Engineer: What is the target?

Analyst: A HEPN domain-containing protein from unclassified Betaproteobacteria, possibly just one domain of it. The site spans helices and loops, mixing hydrophobic patches with polar, often basic, side chains. Every structure and binding outcome here is computed, not measured.

Engineer: The target sequence is MTRDQHLAKALRIVASLRKIPPDANPICVIDGAVIAGYHLGNLLLHGAAVLPDDQHANTPSKLPVPPSRLPTAIQPAFAAFTGLEKLRQEYVRSPAACNASHAKRAWQLLEDMMRAVS

The starting 77-residue minibinder is FPLYDRLLRPLEAVAPRGLTEDEEWLRGELASVRANMESVEEQARSGESPELVAAIRAHIEEVLRDIRDTYVEGVLN

Predicted structure:
Amino acid sequence: MTRDQHLAKALRIVASLRKIPPDANPICVIDGAVIAGYHLGNLLLHGAAVLPDDQHANTPSKLPVPPSRLPTAIQPAFAAFTGLEKLRQEYVRSPAACNASHAKRAWQLLEDMMRAVS
Amino acid sequence: FPLYDRLLRPLEAVAPRGLTEDEEWLRGELASVRANMESVEEQARSGESPELVAAIRAHIEEVLRDIRDTYVEGVLN
Repeated sequence: MTRDQHLAKALRIVASLRKIPPDANPICVIDGAVIAGYHLGNLLLHGAAVLPDDQHANTPSKLPVPPSRLPTAIQPAFAAFTGLEKLRQEYVRSPAACNASHAKRAWQLLEDMMRAVS
Repeated sequence: FPLYDRLLRPLEAVAPRGLTEDEEWLRGELASVRANMESVEEQARSGESPELVAAIRAHIEEVLRDIRDTYVEGVLN
């Protein structure tokens, strides 16, 4: 999947997320942010030539190289994605109570990734 | 959510042989979508705004289509 295809898919997910206030359904906001974040992370990997355009990582935080060996310019975006995966693990895939502050944090991390690709 | 069942059924069919790493990843993603589906359906039962419920359901359908188009075709096929 190409960089443009990943961007288009990420933007579709973001557009649907914008219709959901973070306090209305925090679980859906966090999970959707992770899904969009997968596309943005793969977009960055293609842009840095870490992955061929016909490949992608199932989880961009699980790369063929350690995150510290990625180009410095994209390292903050992958730190943001690691934060998104952690929020989903704790509040979507675990019994911990999820609230609007967790969803707002997820949204901020997603926005950090979106700035990195623009 | 008919697309959810269509994505899950092939994984259940091959589960006796043990799932590959990619199949385990897909199962995890569908489990997260299941949590989203359960959350919005509870909101609907408790009388949440029909417009908000519809927006959340539409978002979940977008996520399911994305999983089908991106991951089932690109990873499992």

Binder Gly74, in helix 3, has no steady target contact. Does phenylalanine in place of Gly74 help, hurt or do neither?

Analyst: It is predicted to help, and becomes the running best. The ring rests against target Tyr38 and His56, probably covering aromatic surface that glycine cannot reach.

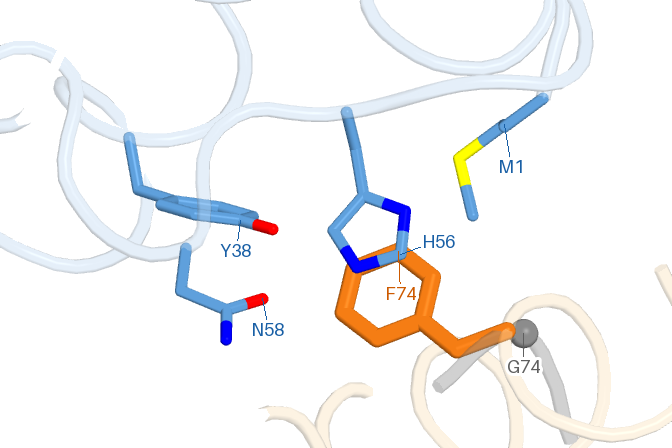
Phenylalanine in place of Gly74 near target Tyr38 and His56, with old side chains gray, new ones orange and target residues blue. These views use one predicted model apiece and draw its polar contacts as dashes; a bond that most other predictions lack is treated as absent in the text.

Engineer: Next come histidine in place of Val33, which grazes target Asp31, and asparagine in place of Glu73, which leans on target Met1. A weaker or stronger partner?

Analyst: Weaker, the prediction suggests. His33 still only grazes Asp31, while the shorter Asn73 lets go of Met1, a possible cause.

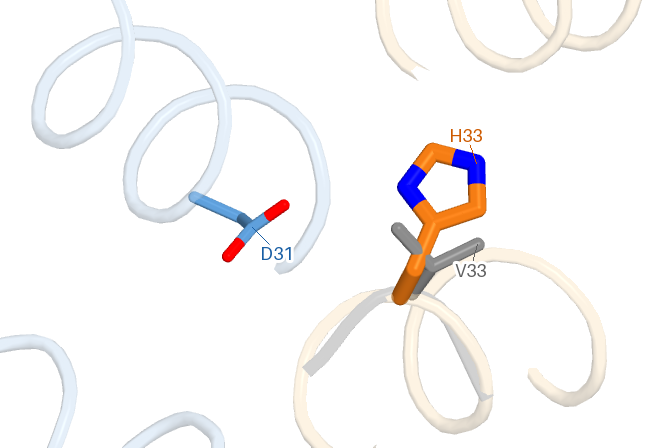
Histidine in place of Val33, with target Asp31.

Engineer: Take aspartate in place of Gly28, serine in place of Asn36, and isoleucine in place of Val63. The old residues touch target Arg93, Cys28 and Asp31, and Ile35, respectively. How does affinity respond?

Analyst: Predicted affinity increases, so all three carry forward. Asp28 keeps the backbone hydrogen bond to Arg93, Ser36 retains only Cys28, and Ile63 adds target Ile13. Fuller hydrophobic packing may contribute, though no mutation is isolated.

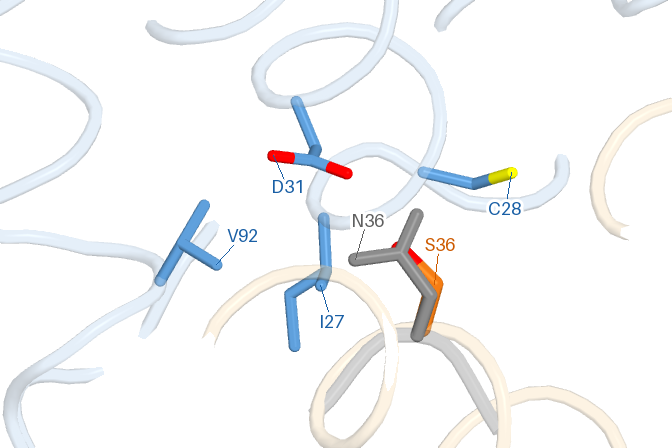
Serine in place of Asn36, with target Cys28 and Asp31.

Engineer: Binder Trp25 touches target Tyr38 and Asn58; Asp66 touches Lys9, Ile13 and His39; Phe74 touches Tyr38 and His56. With phenylalanine in place of Trp25, serine in place of Asp66 and arginine in place of Phe74, can the variant out-bind the running best?

Analyst: No, it is predicted to fall far short. Phe25 keeps both partners, but Ser66 holds only His39. Arg74 hydrogen-bonds to Tyr38 and Asn58, which may poorly repay losing a ring and the Lys9 salt bridge.

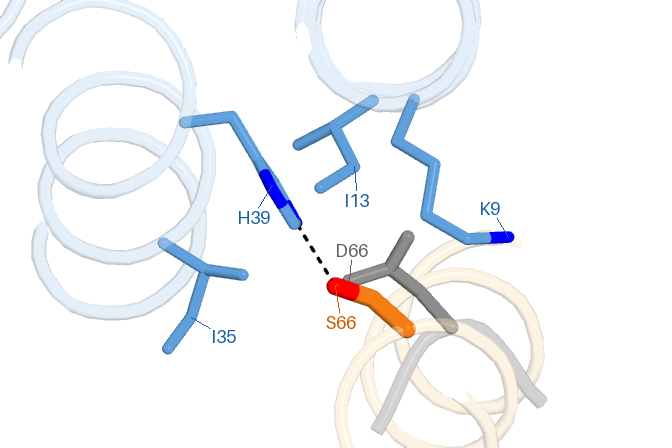
Serine in place of Asp66, with target Lys9, Ile13 and His39.

Engineer: What is likely with asparagine in place of Gln43, which hydrogen-bonds to target Ala24 and Asn25, and leucine in place of Ile67, which brushes target Ile35?

Analyst: Enhanced binding is predicted, and both stay. The shorter amide keeps both hydrogen bonds, and Leu67 remains peripheral. These contacts leave the gain unexplained.

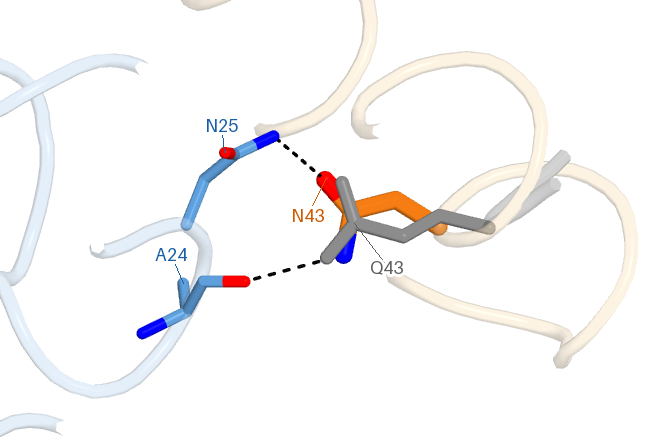
Asparagine in place of Gln43, with target Ala24 and Asn25.

Engineer: Consider glutamine in place of both Trp25 and Glu29, asparagine in place of Ser32, and tyrosine in place of Ile56. In order, the old residues meet target Tyr38 and Asn58; Arg88; Arg93; and Ile20, Asn25 and Cys28. Would binding strengthen?

Analyst: No, it is expected to weaken. Gln25 loses Tyr38, Gln29 reduces a salt bridge to a hydrogen bond, Asn32 trades its hydrogen bond for packing, and Tyr56 swaps Cys28 for Ala24. Any could contribute.

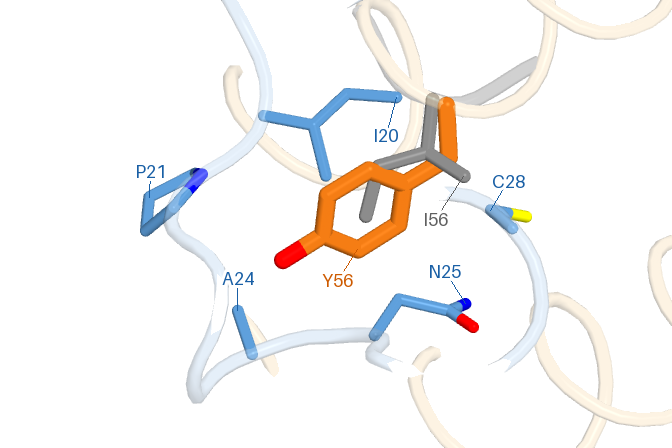
Tyrosine in place of Ile56, with target Ile20, Ala24, Asn25 and Cys28.

Engineer: Rate phenylalanine in place of Trp25, alanine in place of Leu52, glutamine in place of His59, and methionine in place of Phe74. The old residues touch target Tyr38 and Asn58; Pro21; Ser16, Leu17 and Ile20; and Met1, Tyr38 and His56.

Analyst: The set hurts badly in the prediction. The first three keep their partners, Gln59 even adding Cys28, but Met74 holds only His56. Reduced hydrophobic coverage is a plausible reason.

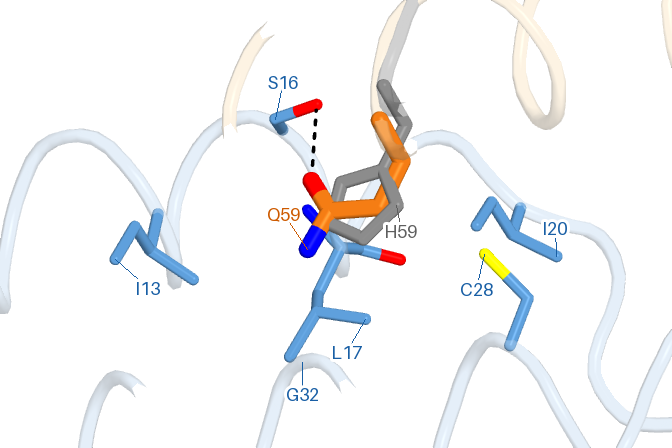
Glutamine in place of His59, with target Ser16, Leu17, Ile20 and Cys28.

Engineer: Now phenylalanine in place of Trp25, valine in place of Ala35, arginine in place of Glu61, and leucine in place of Thr70. Trp25 lies against target Tyr38 and Asn58, Ala35 skims Ile27 and Val92, Glu61 has no steady partner, and Thr70 meets Met1, Lys9 and His39. Weaker or stronger?

Analyst: Stronger, by prediction, and all four join the running best. Val35 settles against Ile27 and Val92, while Leu70 trades the Lys9 hydrogen bond for Tyr38 packing, both plausibly burying more nonpolar surface. Phe25 keeps its partners, and Arg61 finds none.

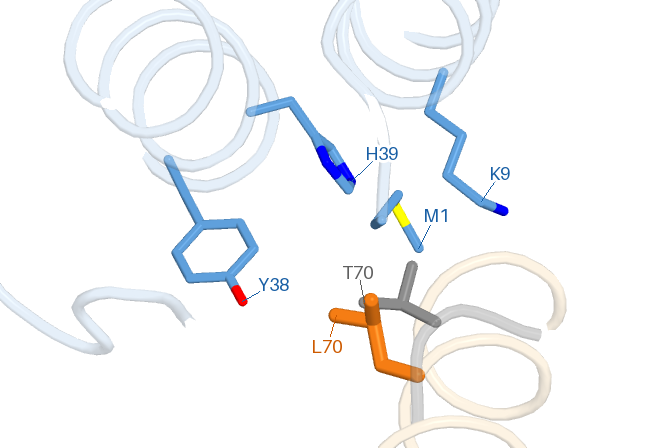
Leucine in place of Thr70, with target Met1, Lys9, Tyr38 and His39.

Engineer: Evaluate methionine in place of Ile63, which sits on target Ile13 and Ile35, with leucine in place of Asp66, partner to Lys9, Ile13 and His39.

Analyst: Computed affinity decreases. Met63 reaches additional residues, but Leu66 forfeits the Lys9 salt bridge and His39 hydrogen bond, perhaps leaving those polar groups unsatisfied.

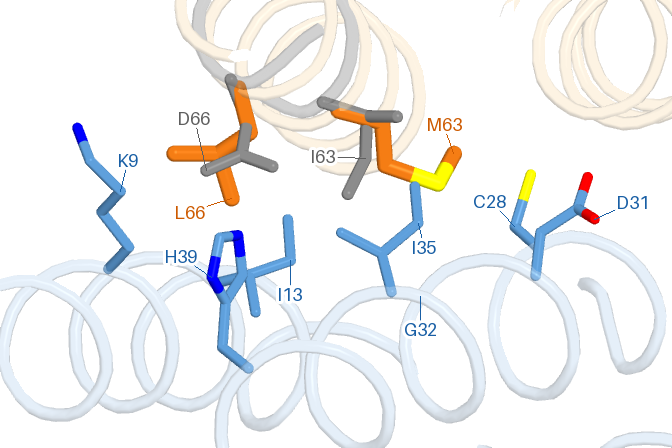
Leucine in place of Asp66 and methionine in place of Ile63, with target Lys9, Ile13, Ile35 and His39.

Engineer: Binder Glu29 pairs with target Arg88 and Arg93, close to like-charged Asp31, and Ser32 hydrogen-bonds to Arg93. Can methionine in place of Glu29 and glutamine in place of Ser32 beat the running best?

Analyst: No, the variant is predicted to trail. Both newcomers pack against the target, but the salt bridges and hydrogen bond vanish. Those apparently matter more than relieving the repulsion.

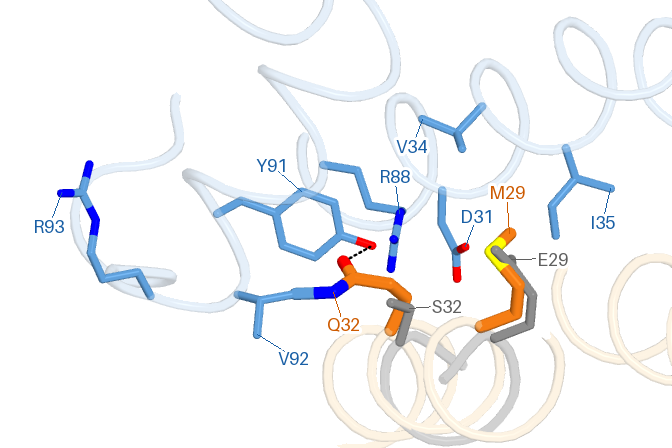
Glutamine in place of Ser32 and methionine in place of Glu29, with target Asp31, Arg88 and Arg93.

Engineer: What about serine in place of Phe25, which contacts target Tyr38 and Asn58, plus tryptophan in place of Glu73, which holds Met1?

Analyst: They likely diminish binding, as modelled. Trp73 spreads onto target Asp54 and His56 but drops the hydrogen bond to Met1, and Ser25 seems too small to reach Tyr38.

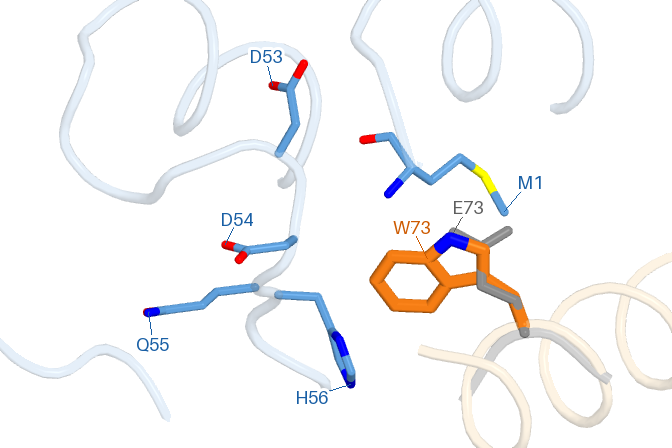
Tryptophan in place of Glu73, with target Met1, Asp54 and His56.

Engineer: Binder Glu21 grazes target Asn58 and Lys62, His59 meets Ser16, Leu17 and Ile20, and Phe74 touches His56. Would leucine in place of Glu21, phenylalanine in place of His59 and leucine in place of Phe74 tighten binding?

Analyst: No, predicted binding weakens. Leu21 makes a backbone hydrogen bond to Asn58, and Leu74 keeps His56. Phe59 touches more residues but cannot hydrogen-bond to Ser16, which may be part of the cost.

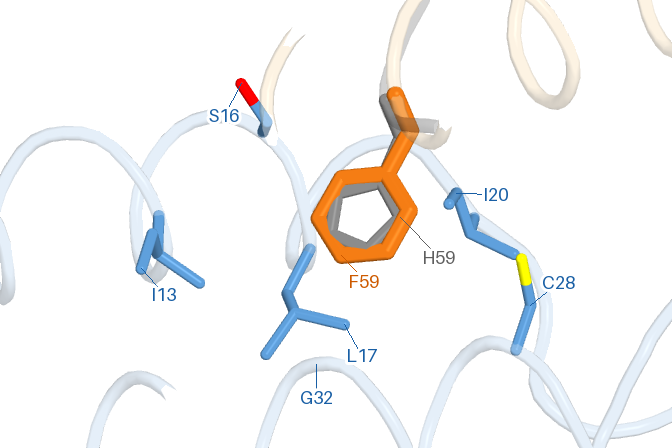
Phenylalanine in place of His59, with target Ile13, Ser16, Leu17 and Ile20.

Engineer: Rate aspartate in place of Phe25, the neighbor of target Tyr38 and Asn58, with leucine in place of Glu29, partner of both arginines.

Analyst: The pair is predicted to hurt. Asp25 gains a salt bridge to target Lys62 but loses Tyr38, and Leu29 hardly reaches the target. Binder Asp28 takes over the arginines, apparently without making up the loss.

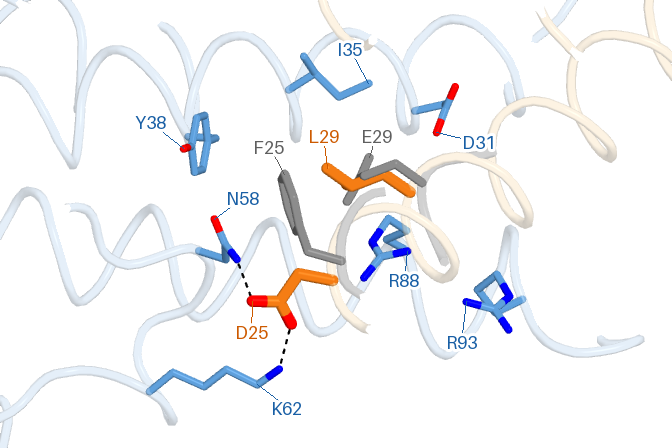
Aspartate in place of Phe25 and leucine in place of Glu29, with target Tyr38, Lys62, Arg88 and Arg93.

Engineer: And aspartate in place of Phe25 alone, at that Tyr38 and Asn58 contact: weaker or stronger?

Analyst: Weaker, according to the prediction. Asp25 bonds to Asn58 and Lys62 but leaves Tyr38. This isolates position 25, suggesting that ring packing outweighs the new polar contacts.

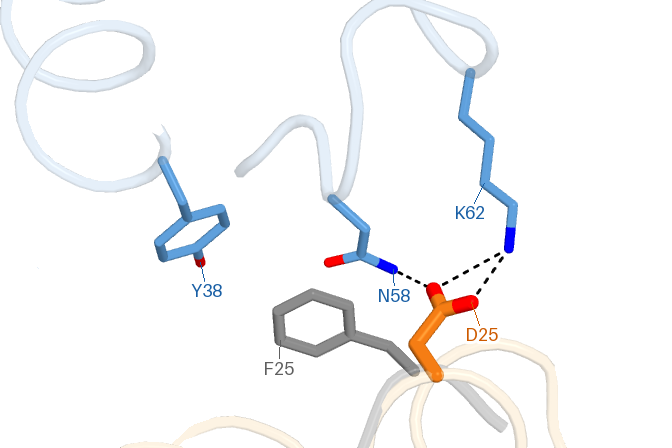
Aspartate in place of Phe25, with target Tyr38, Asn58 and Lys62.

Engineer: Evaluate asparagine in place of Asp66, which meets target Lys9, Ile13 and His39, and tyrosine in place of Leu70, which covers Met1, Tyr38 and His39.

Analyst: Predicted affinity shows no discernible change, so the running best stands. Asn66 keeps only His39, while Tyr70 keeps Tyr38 and hydrogen-bonds to target His56 and Asn58. Gains may offset losses, or the Lys9 bridge may be dispensable.

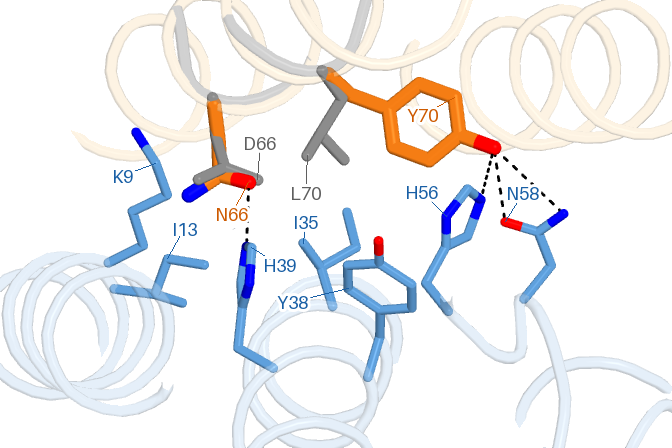
Asparagine in place of Asp66 and tyrosine in place of Leu70, with target Lys9, Tyr38, His39, His56 and Asn58.

Engineer: Take valine in place of Phe25, glutamine in place of Glu29, and proline in place of Glu73. The old residues hold target Tyr38 and Asn58, both arginines, and Met1. Can this out-bind the running best?

Analyst: No, it falls far short in the prediction. Val25 loses Tyr38, Gln29 keeps just an Arg88 hydrogen bond, and Pro73 releases Met1. Proline may also disturb helix 3.

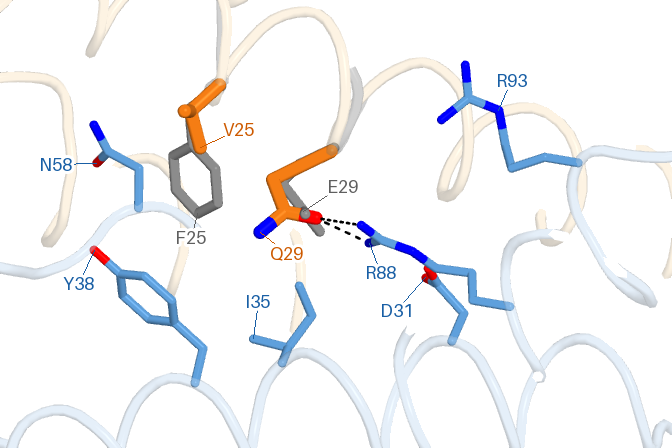
Glutamine in place of Glu29 and valine in place of Phe25, with target Tyr38, Asn58, Arg88 and Arg93.

Engineer: Which design is best overall?

Analyst: The variant that introduces Val35 and Leu70, predicted to bind far better than the start, with a confidently modelled interface. Its sequence is FPLYDRLLRPLEAVAPRGLTEDEEFLRDELASVRVSMESVEENARSGESPELVAAIRAHIREILRDLRDLYVEFVLN

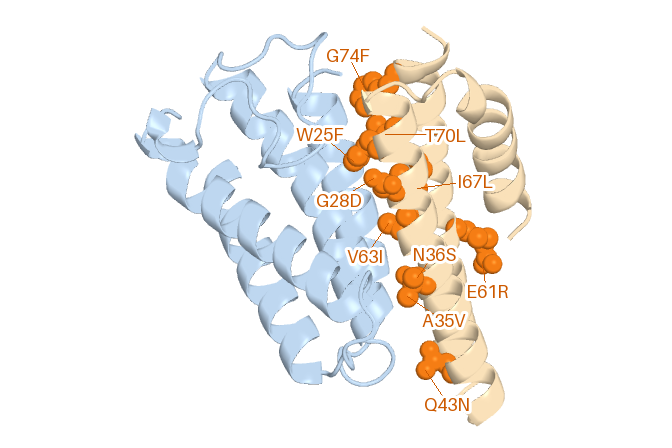
The final complex, target pale blue and binder pale orange, with side chains differing from the start as orange spheres.

Engineer: So what does this target want?

Analyst: The predictions favor aromatic rings at binder positions 25 and 74, against target Tyr38 and His56, the two choices supported by single mutations. Combined variants suggest aliphatic side chains at binder 35, 56, 63 and 70, covering target Val92, Ile20, Ile35 and Met1.

They also favor polar partners: binder Glu29 and Ser32 for the target's arginines, Asn43 for target Asn25, His59 for Ser16, aspartate or perhaps asparagine at 66 for His39, and Glu73 for Met1. They disfavor small side chains at 25, an uncharged residue at 29, and giving up hydrogen bonds merely to touch more surface.